Antibody Fv design against archaeal ribosomal protein eS24

The target is the small ribosomal subunit protein eS24 from a Thermoprotei archaeon.

Target sequence: MERPYQVDIKEDRVNKLLGRREVKLIIRHEFRGTPSRRDVKEILSKIFDIPPENIYIRRIETIYGSCISEVHAHLYFDKERGEALEPEYIKERDRRGEEK

Starting Fv sequence: VH: DVQLQESGPSLVKPSQTLSLTCSVTGDSITNIYLSWIRKFPGNRLEYMGYVYNPASKYYNPSLKSRISITRDTSKNQYYLDLNSVTTEDTATYYCANNSGEYWGQGTLVTVSA VL: DIVLTQSPATLSVTPGNSVSLSCRASQSVNKWLHWYQQKSHESPRLLIKYATELLSGIPSRFSGSGSGTDFTLSINSVETEDFGMYFCQQRSLQGYTFGGGTKLEIK

Predicted complex (target, then binder):
Amino acid sequence: MERPYQVDIKEDRVNKLLGRREVKLIIRHEFRGTPSRRDVKEILSKIFDIPPENIYIRRIETIYGSCISEVHAHLYFDKERGEALEPEYIKERDRRGEEK
Amino acid sequence: DVQLQESGPSLVKPSQTLSLTCSVTGDSITNIYLSWIRKFPGNRLEYMGYVYNPASKYYNPSLKSRISITRDTSKNQYYLDLNSVTTEDTATYYCANNSGEYWGQGTLVTVSA
Amino acid sequence: DIVLTQSPATLSVTPGNSVSLSCRASQSVNKWLHWYQQKSHESPRLLIKYATELLSGIPSRFSGSGSGTDFTLSINSVETEDFGMYFCQQRSLQGYTFGGGTKLEIK
């Protein structure tokens, strides 16, 4: 049984103009690999009670040689807004991850 | 199984601080994201707020600066402090996880002289 | 602020009949609307999340529909255990609010 990721939210800001929540978090993943984008979406979905498809992972950056990853994400109230505002490479990256 | 239980005084005098504890068993509060909700006489529900940590929290604007929600991970407990209470703060107070799937049984707090 | 208006305030029904409970939002909440049941002397019980998703363990006679501003909770063939209060809750970026509730009572 794998241990849960240890999550620490560093920033959490509501951007009403863009209709989104902007978060930065630290994930500690000792004895596990870097969390996948799917893993991070599920974590954020549970914290903020929002469907994973409304979440866009802007980056996951693991500190080299460590079990610590910094995540920057946008969580949209309206998924259609996220599809309109997020760069295409973000959306394509998420689509490829979901197929695998 | 996750269980939540509210505790604290059942009677508070006006102008005092109402302080409640939510005790959690069956999981760590680092994995459970709690909220405080209250139900007034007359069956009206009000969402009060949540705190995951100091960087991620929400307080109902109607409670302004009167509300403080904190936690102690070593005791696996969440706390509610509501300052400067009036009789209008008389309600049943619940803790619940953020999704609304788990609720405590509630504790009635009466604010009376 | 988003206001949720539930109607009717009280609904009397004979067990076996079907009912629909209304929740109307003052502005769009997309699909971010939950439905709760609360029986006397009990805590609220989540029935439906995201307007239409029935929680595990909730009888299939319950269903939800709607999006945007108009939402409906339907109970097909009401049973005696279903009597109590029903609340809708929105969970927008601007906060969390509940409707005033509908009391479902035996006719």
């Amino acid at each position: 049984m794998e241990r849960p990721y240890q999550v620490d939210i560093k920033e959490d800001r509501v951007n009403k103009l863009l209709g989104r929540r902007e978060v930065k978090l630290i994930i500690r993943h000792e004895f596990r690999g870097t969390p996948s984008r799917r893993d991070v979406k599920e974590i954020l979905s549970k914290i903020f009670d929002i469907p994973p498809e409304n979440i866009y992972i802007r980056r996951i950056e693991t500190i080299y040689g460590s079990c610590i990853s910094e995540v920057h994400a946008h969580l949209y109230f309206d998924k259609e807004r996220g599809e309109a505002l997020e760069p295409e490479y973000i959306k394509e990256r998420d689509r490829r991850g979901e197929e695998k | 199984d996750v269980q939540l239980q509210e505790s604290g005084p059942s009677l508070v005098k006006p102008s005092q601080t109402l302080s409640l504890t939510c005790s959690v068993t069956g999981d760590s509060i680092t994995n459970i994201y709690l909220s405080w909700i209250r139900k007034f006489p007359g069956n009206r529900l009000e969402y009060m707020g949540y705190v995951y940590n100091p960087a991620s929290k929400y307080y109902n604007p109607s409670l302004k600066s009167r509300i403080s929600i904190t936690r102690d991970t070593s005791k696996n407990q969440y706390y509610l402090d509501l300052n400067s209470v009036t009789t209008e703060d008389t309600a049943t107070y619940y803790c619940a996880n953020n999704s609304g799937e788990y609720w405590g049984q509630g504790t009635l707090v009466t604010v009376s002289a | 602020d988003i206001v949720l208006t539930q109607s009717p305030a009280t609904l009397s029904v004979t067990p076996g009949n079907s009912v629909s409970l209304s929740c109307r939002a003052s502005q769009s909440v997309n699909k971010w609307l939950h439905w709760y049941q609360q029986k006397s002397h009990e805590s609220p019980r989540l029935l439906i999340k995201y307007a239409t998703e029935l929680l595990s363990g909730i009888p299939s006679r319950f269903s939800g529909s709607g999006s945007g501003t108009d939402f409906t909770l339907s109970i097909n063939s009401v049973e005696t255990e279903d009597f109590g209060m029903y609340f809708c809750q929105q969970r927008s970026l601007q906060g969390y609010t509940f409707g005033g509730g509908t009391k479902l009572e035996i006719k």

The site on the target spans a strand carrying V7, D8, I9, K10 and D12, the helix residues I47 and F48, a loop from D49 to P51, and a patch around G19, R20, R21 and F77. Binder residues are marked HC (heavy chain) or LC (light chain), and unmarked residues belong to the target. Numbering is sequential along each chain. All structures and changes in binding described here come from computation, not from measurement.

1. LC L93S, in CDR-L3, is predicted to diminish binding relative to the starting design, which is the first reference. The leucine lies against G19, R20 and F77. The serine candidate cannot be placed reliably on the target, so its contacts are unknown, though the loss of nonpolar surface is a likely cause. The leucine stays.

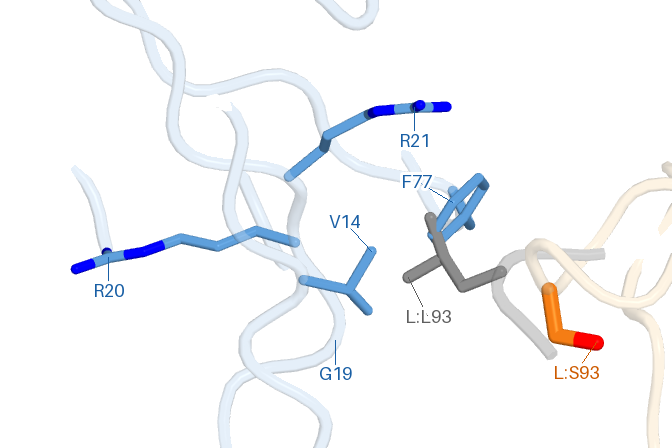
LC L93S is shown with the old side chain in gray, the new one in orange, and target residues V14, G19, R20, R21 and F77 in blue. In every panel, a dashed line is a polar contact in that particular model; a bond that most other predictions lack is treated as absent in the text.

2. With HC A55R and HC S99R together, computed binding goes down. HC R55 keeps the alanine's contact with K10 and adds a backbone hydrogen bond with D12. HC R99 meets K46 and D49, where the serine only grazes D49, while LC W32 loses N54. Placing each arginine beside a target lysine may be unfavorable, but neither change is isolated, and both are dropped.

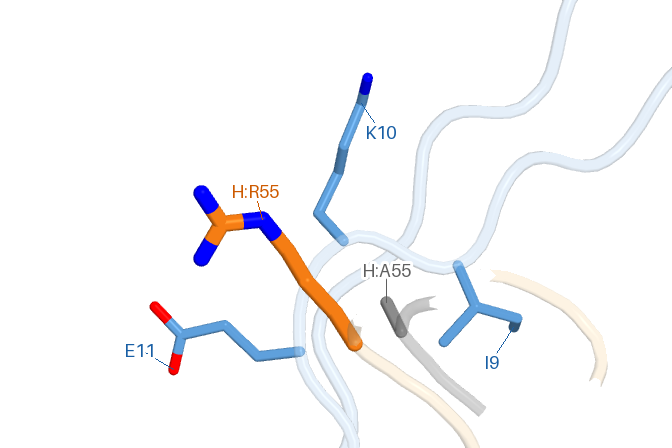
HC A55R is shown beside target residues I9, K10 and E11.

3. Pairing HC Y52F with LC H34S gives a predicted gain. HC Y52 touches I9 and hydrogen-bonds to the V7 backbone, whereas phenylalanine nestles among V7, I9 and I47. The light-chain change gives up a hydrogen bond to D49. Elsewhere, HC Y33 picks up F48, HC S99 settles against D49 and LC L93 reaches V14. A ring without a hydroxyl plausibly suits the aliphatic cluster, although either change could be responsible. Both enter the reference.

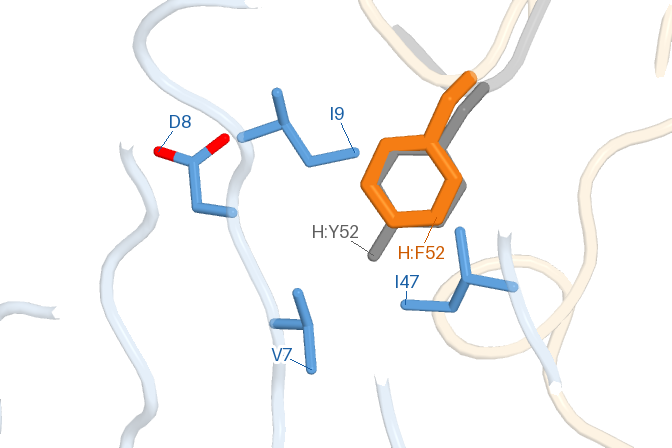
HC Y52F is shown with target residues V7, D8, I9 and I47.

4. LC L93S is tried on the updated reference, and the modelled interaction gets weaker. Here leucine covers V14, G19 and F77, while serine holds no lasting contact. This agrees with the first candidate and suggests that a short polar side chain cannot span the patch. The reference keeps its leucine.

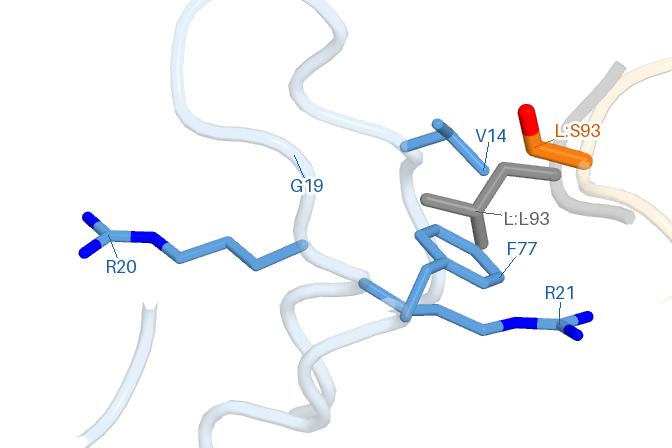
LC L93S is shown with target residues V14, G19, R20, R21 and F77.

5. HC Y33A, in CDR-H1, is predicted to boost binding. Tyrosine contacts I9, I47 and F48, and alanine only brushes I47, so the contacts do not explain the result. The large ring may crowd the neighboring residues or bury its hydroxyl without a partner. The alanine is carried forward.

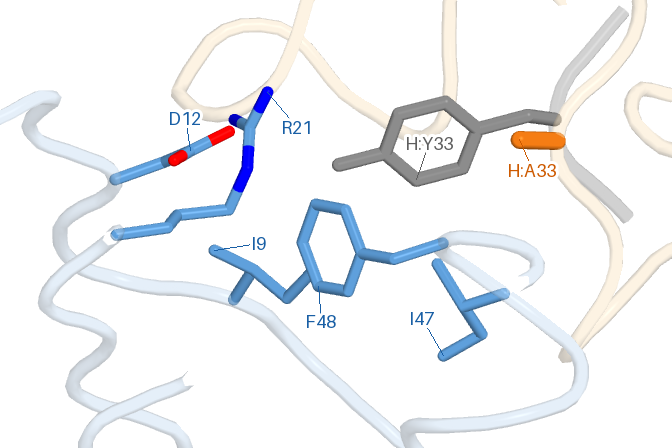
HC Y33A is shown with target residues I9, D12, R21, I47 and F48.

6. Combining HC S56Y and LC L93E brings a predicted loss. HC S56 touches I9 and hydrogen-bonds to D12; tyrosine keeps I9 but trades D12 for I47 and F48. LC E93 retains F77 while losing the leucine's contacts with V14, G19 and R20. Hydrogen bonds from HC N31 to V7 and from HC Y50 to R21 also disappear. Either losing the D12 bond or putting a charge on a partly nonpolar patch could be costly. Neither change is kept.

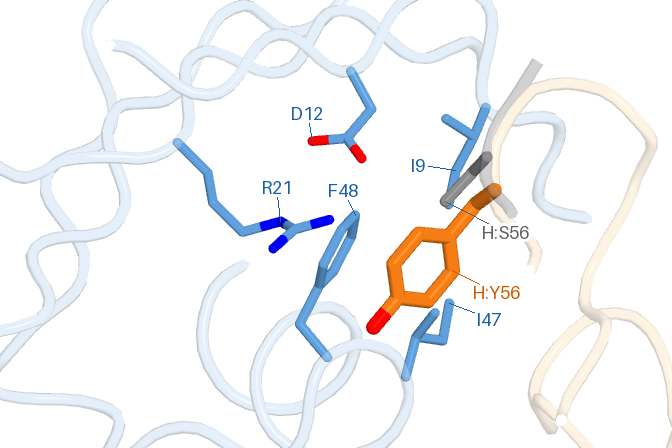
HC S56Y is shown with target residues I9, D12, R21, I47 and F48.

7. With HC N53Y, in CDR-H2, computed binding goes down sharply. Asparagine hydrogen-bonds to D8 and the I9 backbone, while tyrosine makes only a backbone-to-backbone bond with I9. HC P54 and HC A55 gain contacts along the strand, but HC N31 loses its bonds to Y5 and V7. The ring seems to disturb a polar network that the compact amide fits, and the asparagine stays.

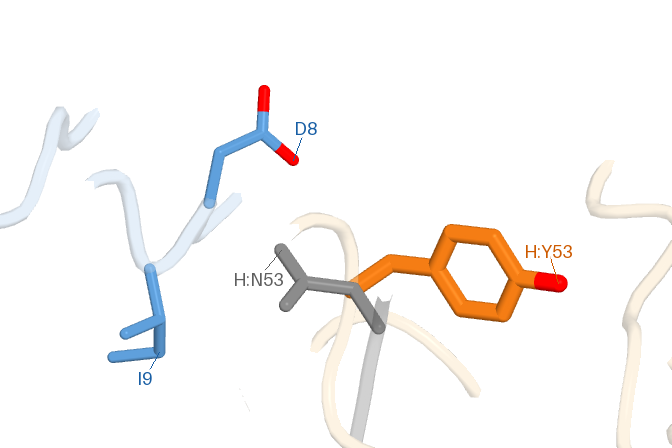
HC N53Y is shown beside target residues D8 and I9.

8. HC D27E with HC A33S leaves computed binding about level. HC E27 forms a salt bridge with K46, where the shorter aspartate has no stable partner, and HC S33 turns a glancing contact with I47 into a hydrogen bond to its backbone. These new polar bonds may do little more than repay the cost of displacing water. The reference stands.

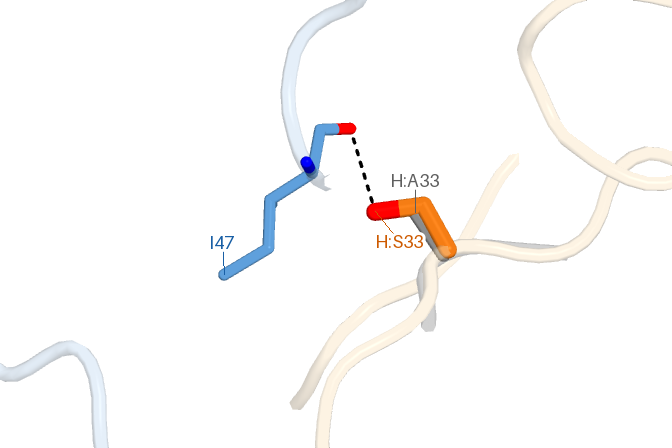
HC A33S is shown beside target residue I47.

9. After HC N31S and LC N30M, the modelled interaction is about as strong as before. HC N31 rests on V7 and bonds to the Y5 and V7 backbones, whereas serine merely skims K46 and I47. LC M30 adds D78 to the existing F77 contact, and LC W32 loses N54. The effects may cancel, or each may be small. Neither change is adopted.

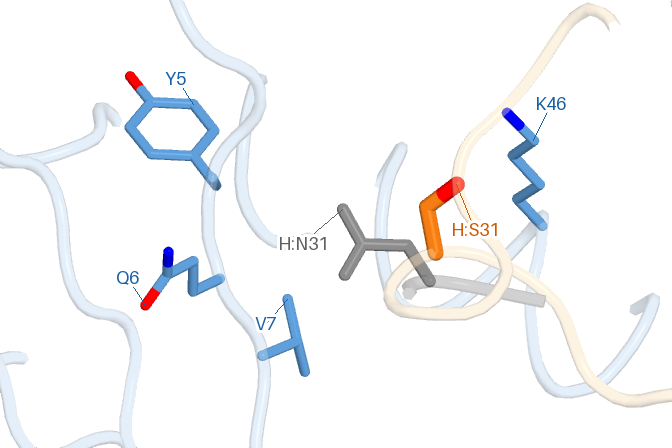
HC N31S is shown with target residues Y5, Q6, V7 and K46.

10. HC D27Q and HC N31Q are predicted to make little difference to binding. HC position 27 has no persistent contact with either side chain. HC Q31 keeps the bond to the Y5 backbone but lets go of V7, and HC N53 gains packing against I9. As in the previous candidate, the link from HC position 31 to V7 appears dispensable. The reference is unchanged.

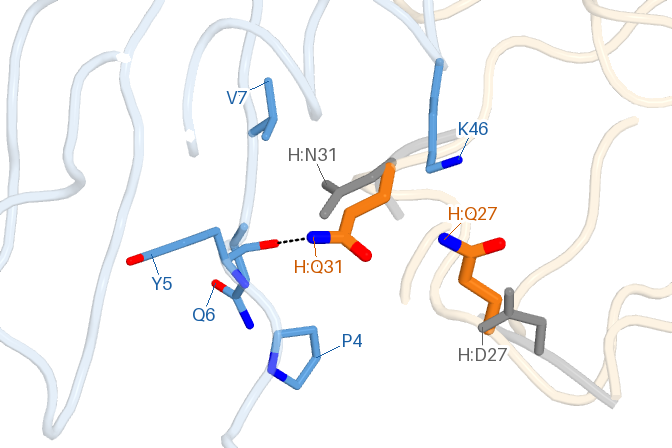
HC N31Q and HC D27Q are shown with target residues P4, Y5, Q6, V7 and K46.

11. HC F52S produces a large predicted loss. Phenylalanine bridges V7, I9 and I47, while serine scarcely reaches the isoleucines. HC N31 also loses V7, and HC N53 loses its bond to D8 despite added packing against I9. The ring probably both fills the hydrophobic space between strand and helix and positions its polar neighbors. It is retained.

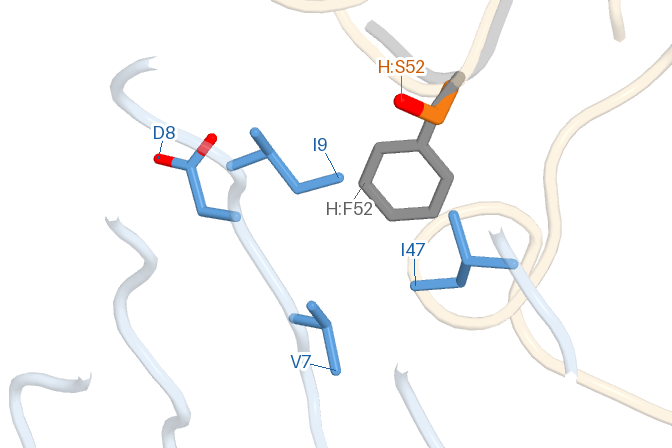
HC F52S is shown with target residues V7, D8, I9 and I47.

12. With HC K57R and LC Y96Q, computed binding holds roughly steady. The old residues make only marginal contact, the lysine with D12 and the tyrosine with F48, and neither replacement engages the target consistently. LC W32 loses N54 as well. Both positions look peripheral, and the changes are set aside.

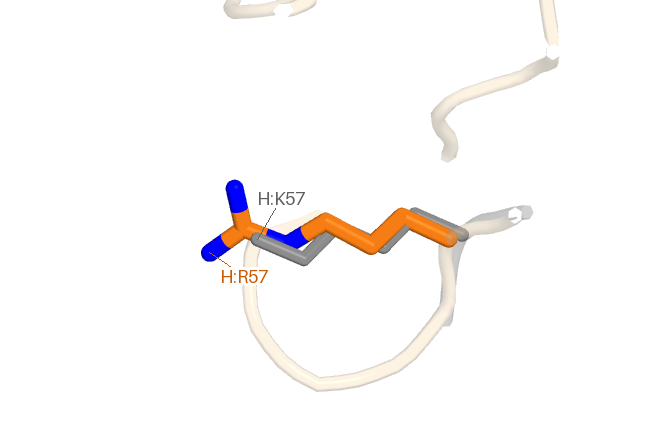
HC K57R is shown with no target residue close enough to be drawn.

13. LC Y50F, in CDR-L2, leaves the modelled interaction essentially unchanged. Tyrosine hydrogen-bonds to D49 and lies against P51, while phenylalanine leans on both without the bond. The hydroxyl therefore seems to add little that ring packing cannot replace. The reference keeps the tyrosine.

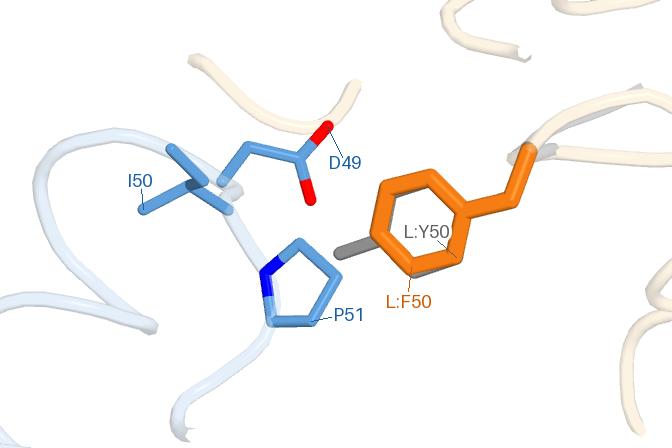
LC Y50F is shown with target residues D49, I50 and P51.

14. With HC Y50W and LC W32M, the modelled interaction gets stronger. HC position 50 exchanges a hydrogen bond to R21 for packing against F48. LC W32 contacts P51, N54 and F77 and bonds to the F77 backbone; methionine gives up that bond and lies across I50, P51 and F77. LC N30 gains D78, and LC Y50 gains packing against D49 and I50. A broader ring at F48 and a flexible chain by the loop may both improve the nonpolar fit, but their contributions cannot be separated. Both join the reference.

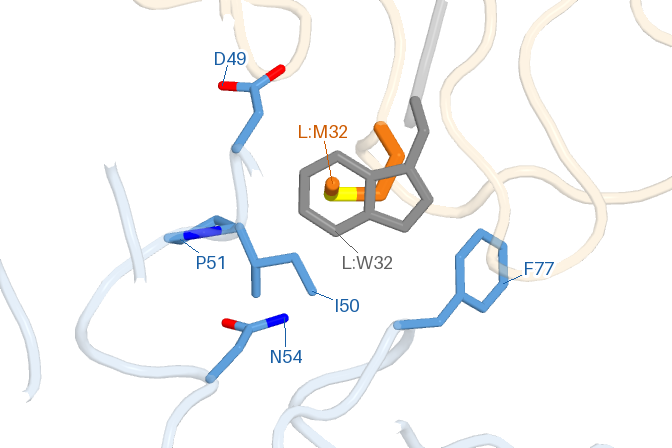
LC W32M is shown with target residues D49, I50, P51, N54 and F77.

15. HC A55K plus HC S99N yields no clear predicted gain or loss. Like the residues they replace, HC K55 touches K10 and HC N99 touches D49. LC N30 and LC S92 lose F77, and LC L93 loses R20. The longer side chains find no new partner, which may be why they add nothing. The reference remains in place.

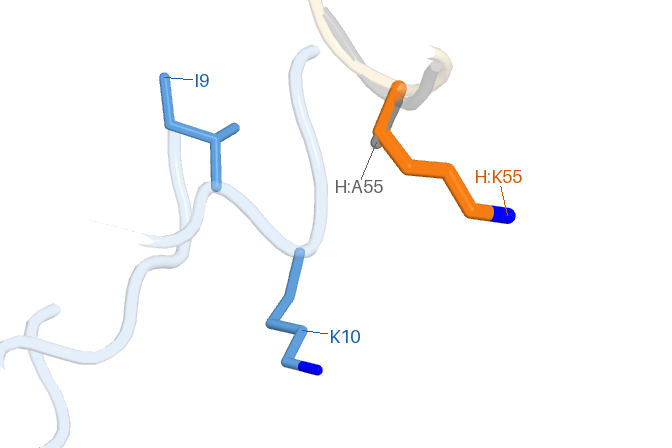
HC A55K is shown beside target residues I9 and K10.

16. HC S99R and LC N30W leave computed binding much the same. Arginine adds K46 to the serine's D49 contact, and tryptophan covers F77 and D78 as asparagine does. LC K49 gains a salt bridge with D49, while HC A55 loses K10, LC S92 loses F77 and LC L93 loses R20. The extra bulk appears only to redistribute contacts, and neither change is kept.

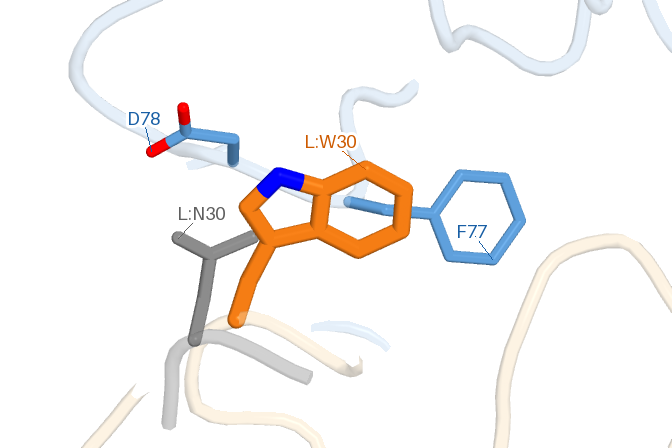
LC N30W is shown beside target residues F77 and D78.

17. HC F52I with HC S56R is predicted to diminish binding greatly. Isoleucine keeps I9 and I47 but misses V7. Arginine replaces the serine's hydrogen bond to D12 with a salt bridge, yet loses I9 and brings its positive charge near R21. HC N31 also loses packing against V7, and HC A55 against K10. Poorer filling of the hydrophobic cluster and charge repulsion are both plausible causes. The pair is dropped.

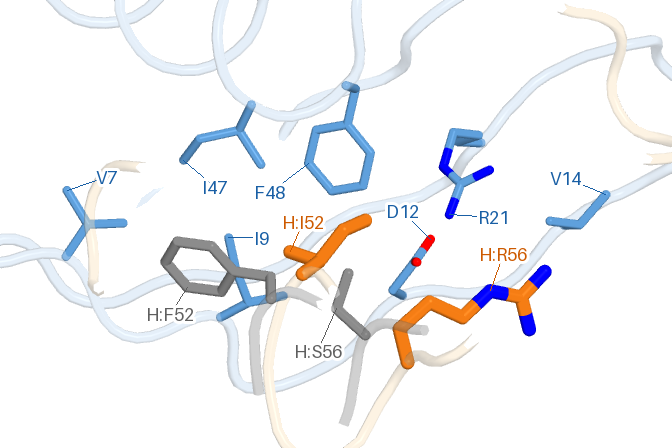
HC S56R and HC F52I are shown with target residues V7, I9, D12, V14, R21, I47 and F48.

18. With HC A55H and LC S28K, the modelled interaction stays about the same. Histidine preserves the K10 contact and adds a hydrogen bond to the I9 backbone, while LC position 28 only grazes F77 before and after. The extra bond brings no evident benefit, and the reference is retained.

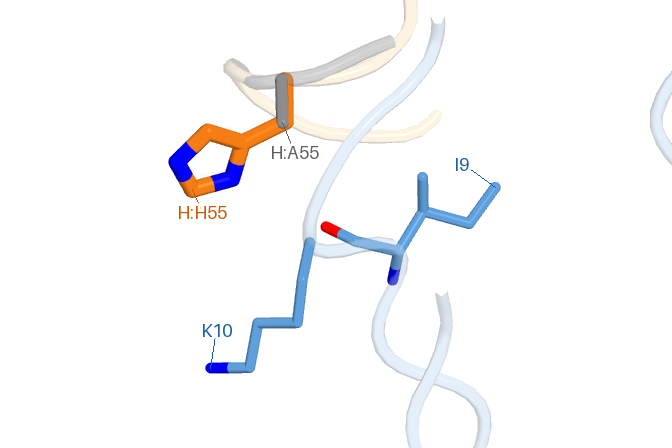
HC A55H is shown beside target residues I9 and K10.

The best design is candidate 14, which carries HC Y33A, HC Y50W, HC Y52F, LC W32M and LC H34S. It shows a large predicted gain over the starting design, and its interface is modelled with confidence.

Final Fv sequence: VH: DVQLQESGPSLVKPSQTLSLTCSVTGDSITNIALSWIRKFPGNRLEYMGWVFNPASKYYNPSLKSRISITRDTSKNQYYLDLNSVTTEDTATYYCANNSGEYWGQGTLVTVSA VL: DIVLTQSPATLSVTPGNSVSLSCRASQSVNKMLSWYQQKSHESPRLLIKYATELLSGIPSRFSGSGSGTDFTLSINSVETEDFGMYFCQQRSLQGYTFGGGTKLEIK

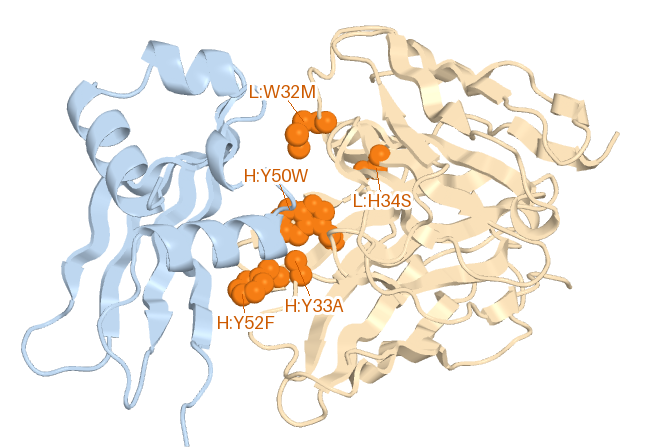
The final complex is shown with the target in pale blue, the binder in pale orange, and the side chains that differ from the start as orange spheres.

The predictions favor a binder that covers the target's hydrophobic patches without crowding them. On the heavy chain, that means phenylalanine at HC position 52 against V7, I9 and I47, and a small residue, alanine or serine, at HC position 33. On the light chain, LC L93 supplies nonpolar reach over G19, R20 and F77. HC W50 against F48 and LC M32 across I50, P51 and F77 are favored as a pair.

Along the target strand, the predictions favor compact polar side chains: HC N53 for D8 and the I9 backbone and, on the evidence of paired changes only, HC S56 for D12. The salt bridge from LC R91 to D49 and the bond from HC N98 to the I47 backbone appear in both the starting and final models, although no candidate tests them. HC positions 27, 31 and 57 and LC positions 28, 30 and 96 appear tolerant of the changes tried, and the LC Y50 hydroxyl looks optional.

The predictions argue against serine at HC position 52 or LC position 93, and against tyrosine at HC position 53. They also disfavor the tested pairs that put a bulky residue at HC position 56, and arginines at HC positions 55 and 99 together. An added hydrogen bond or salt bridge is a poor guide to computed binding at this site, where side-chain size and nonpolar fit appear to matter more.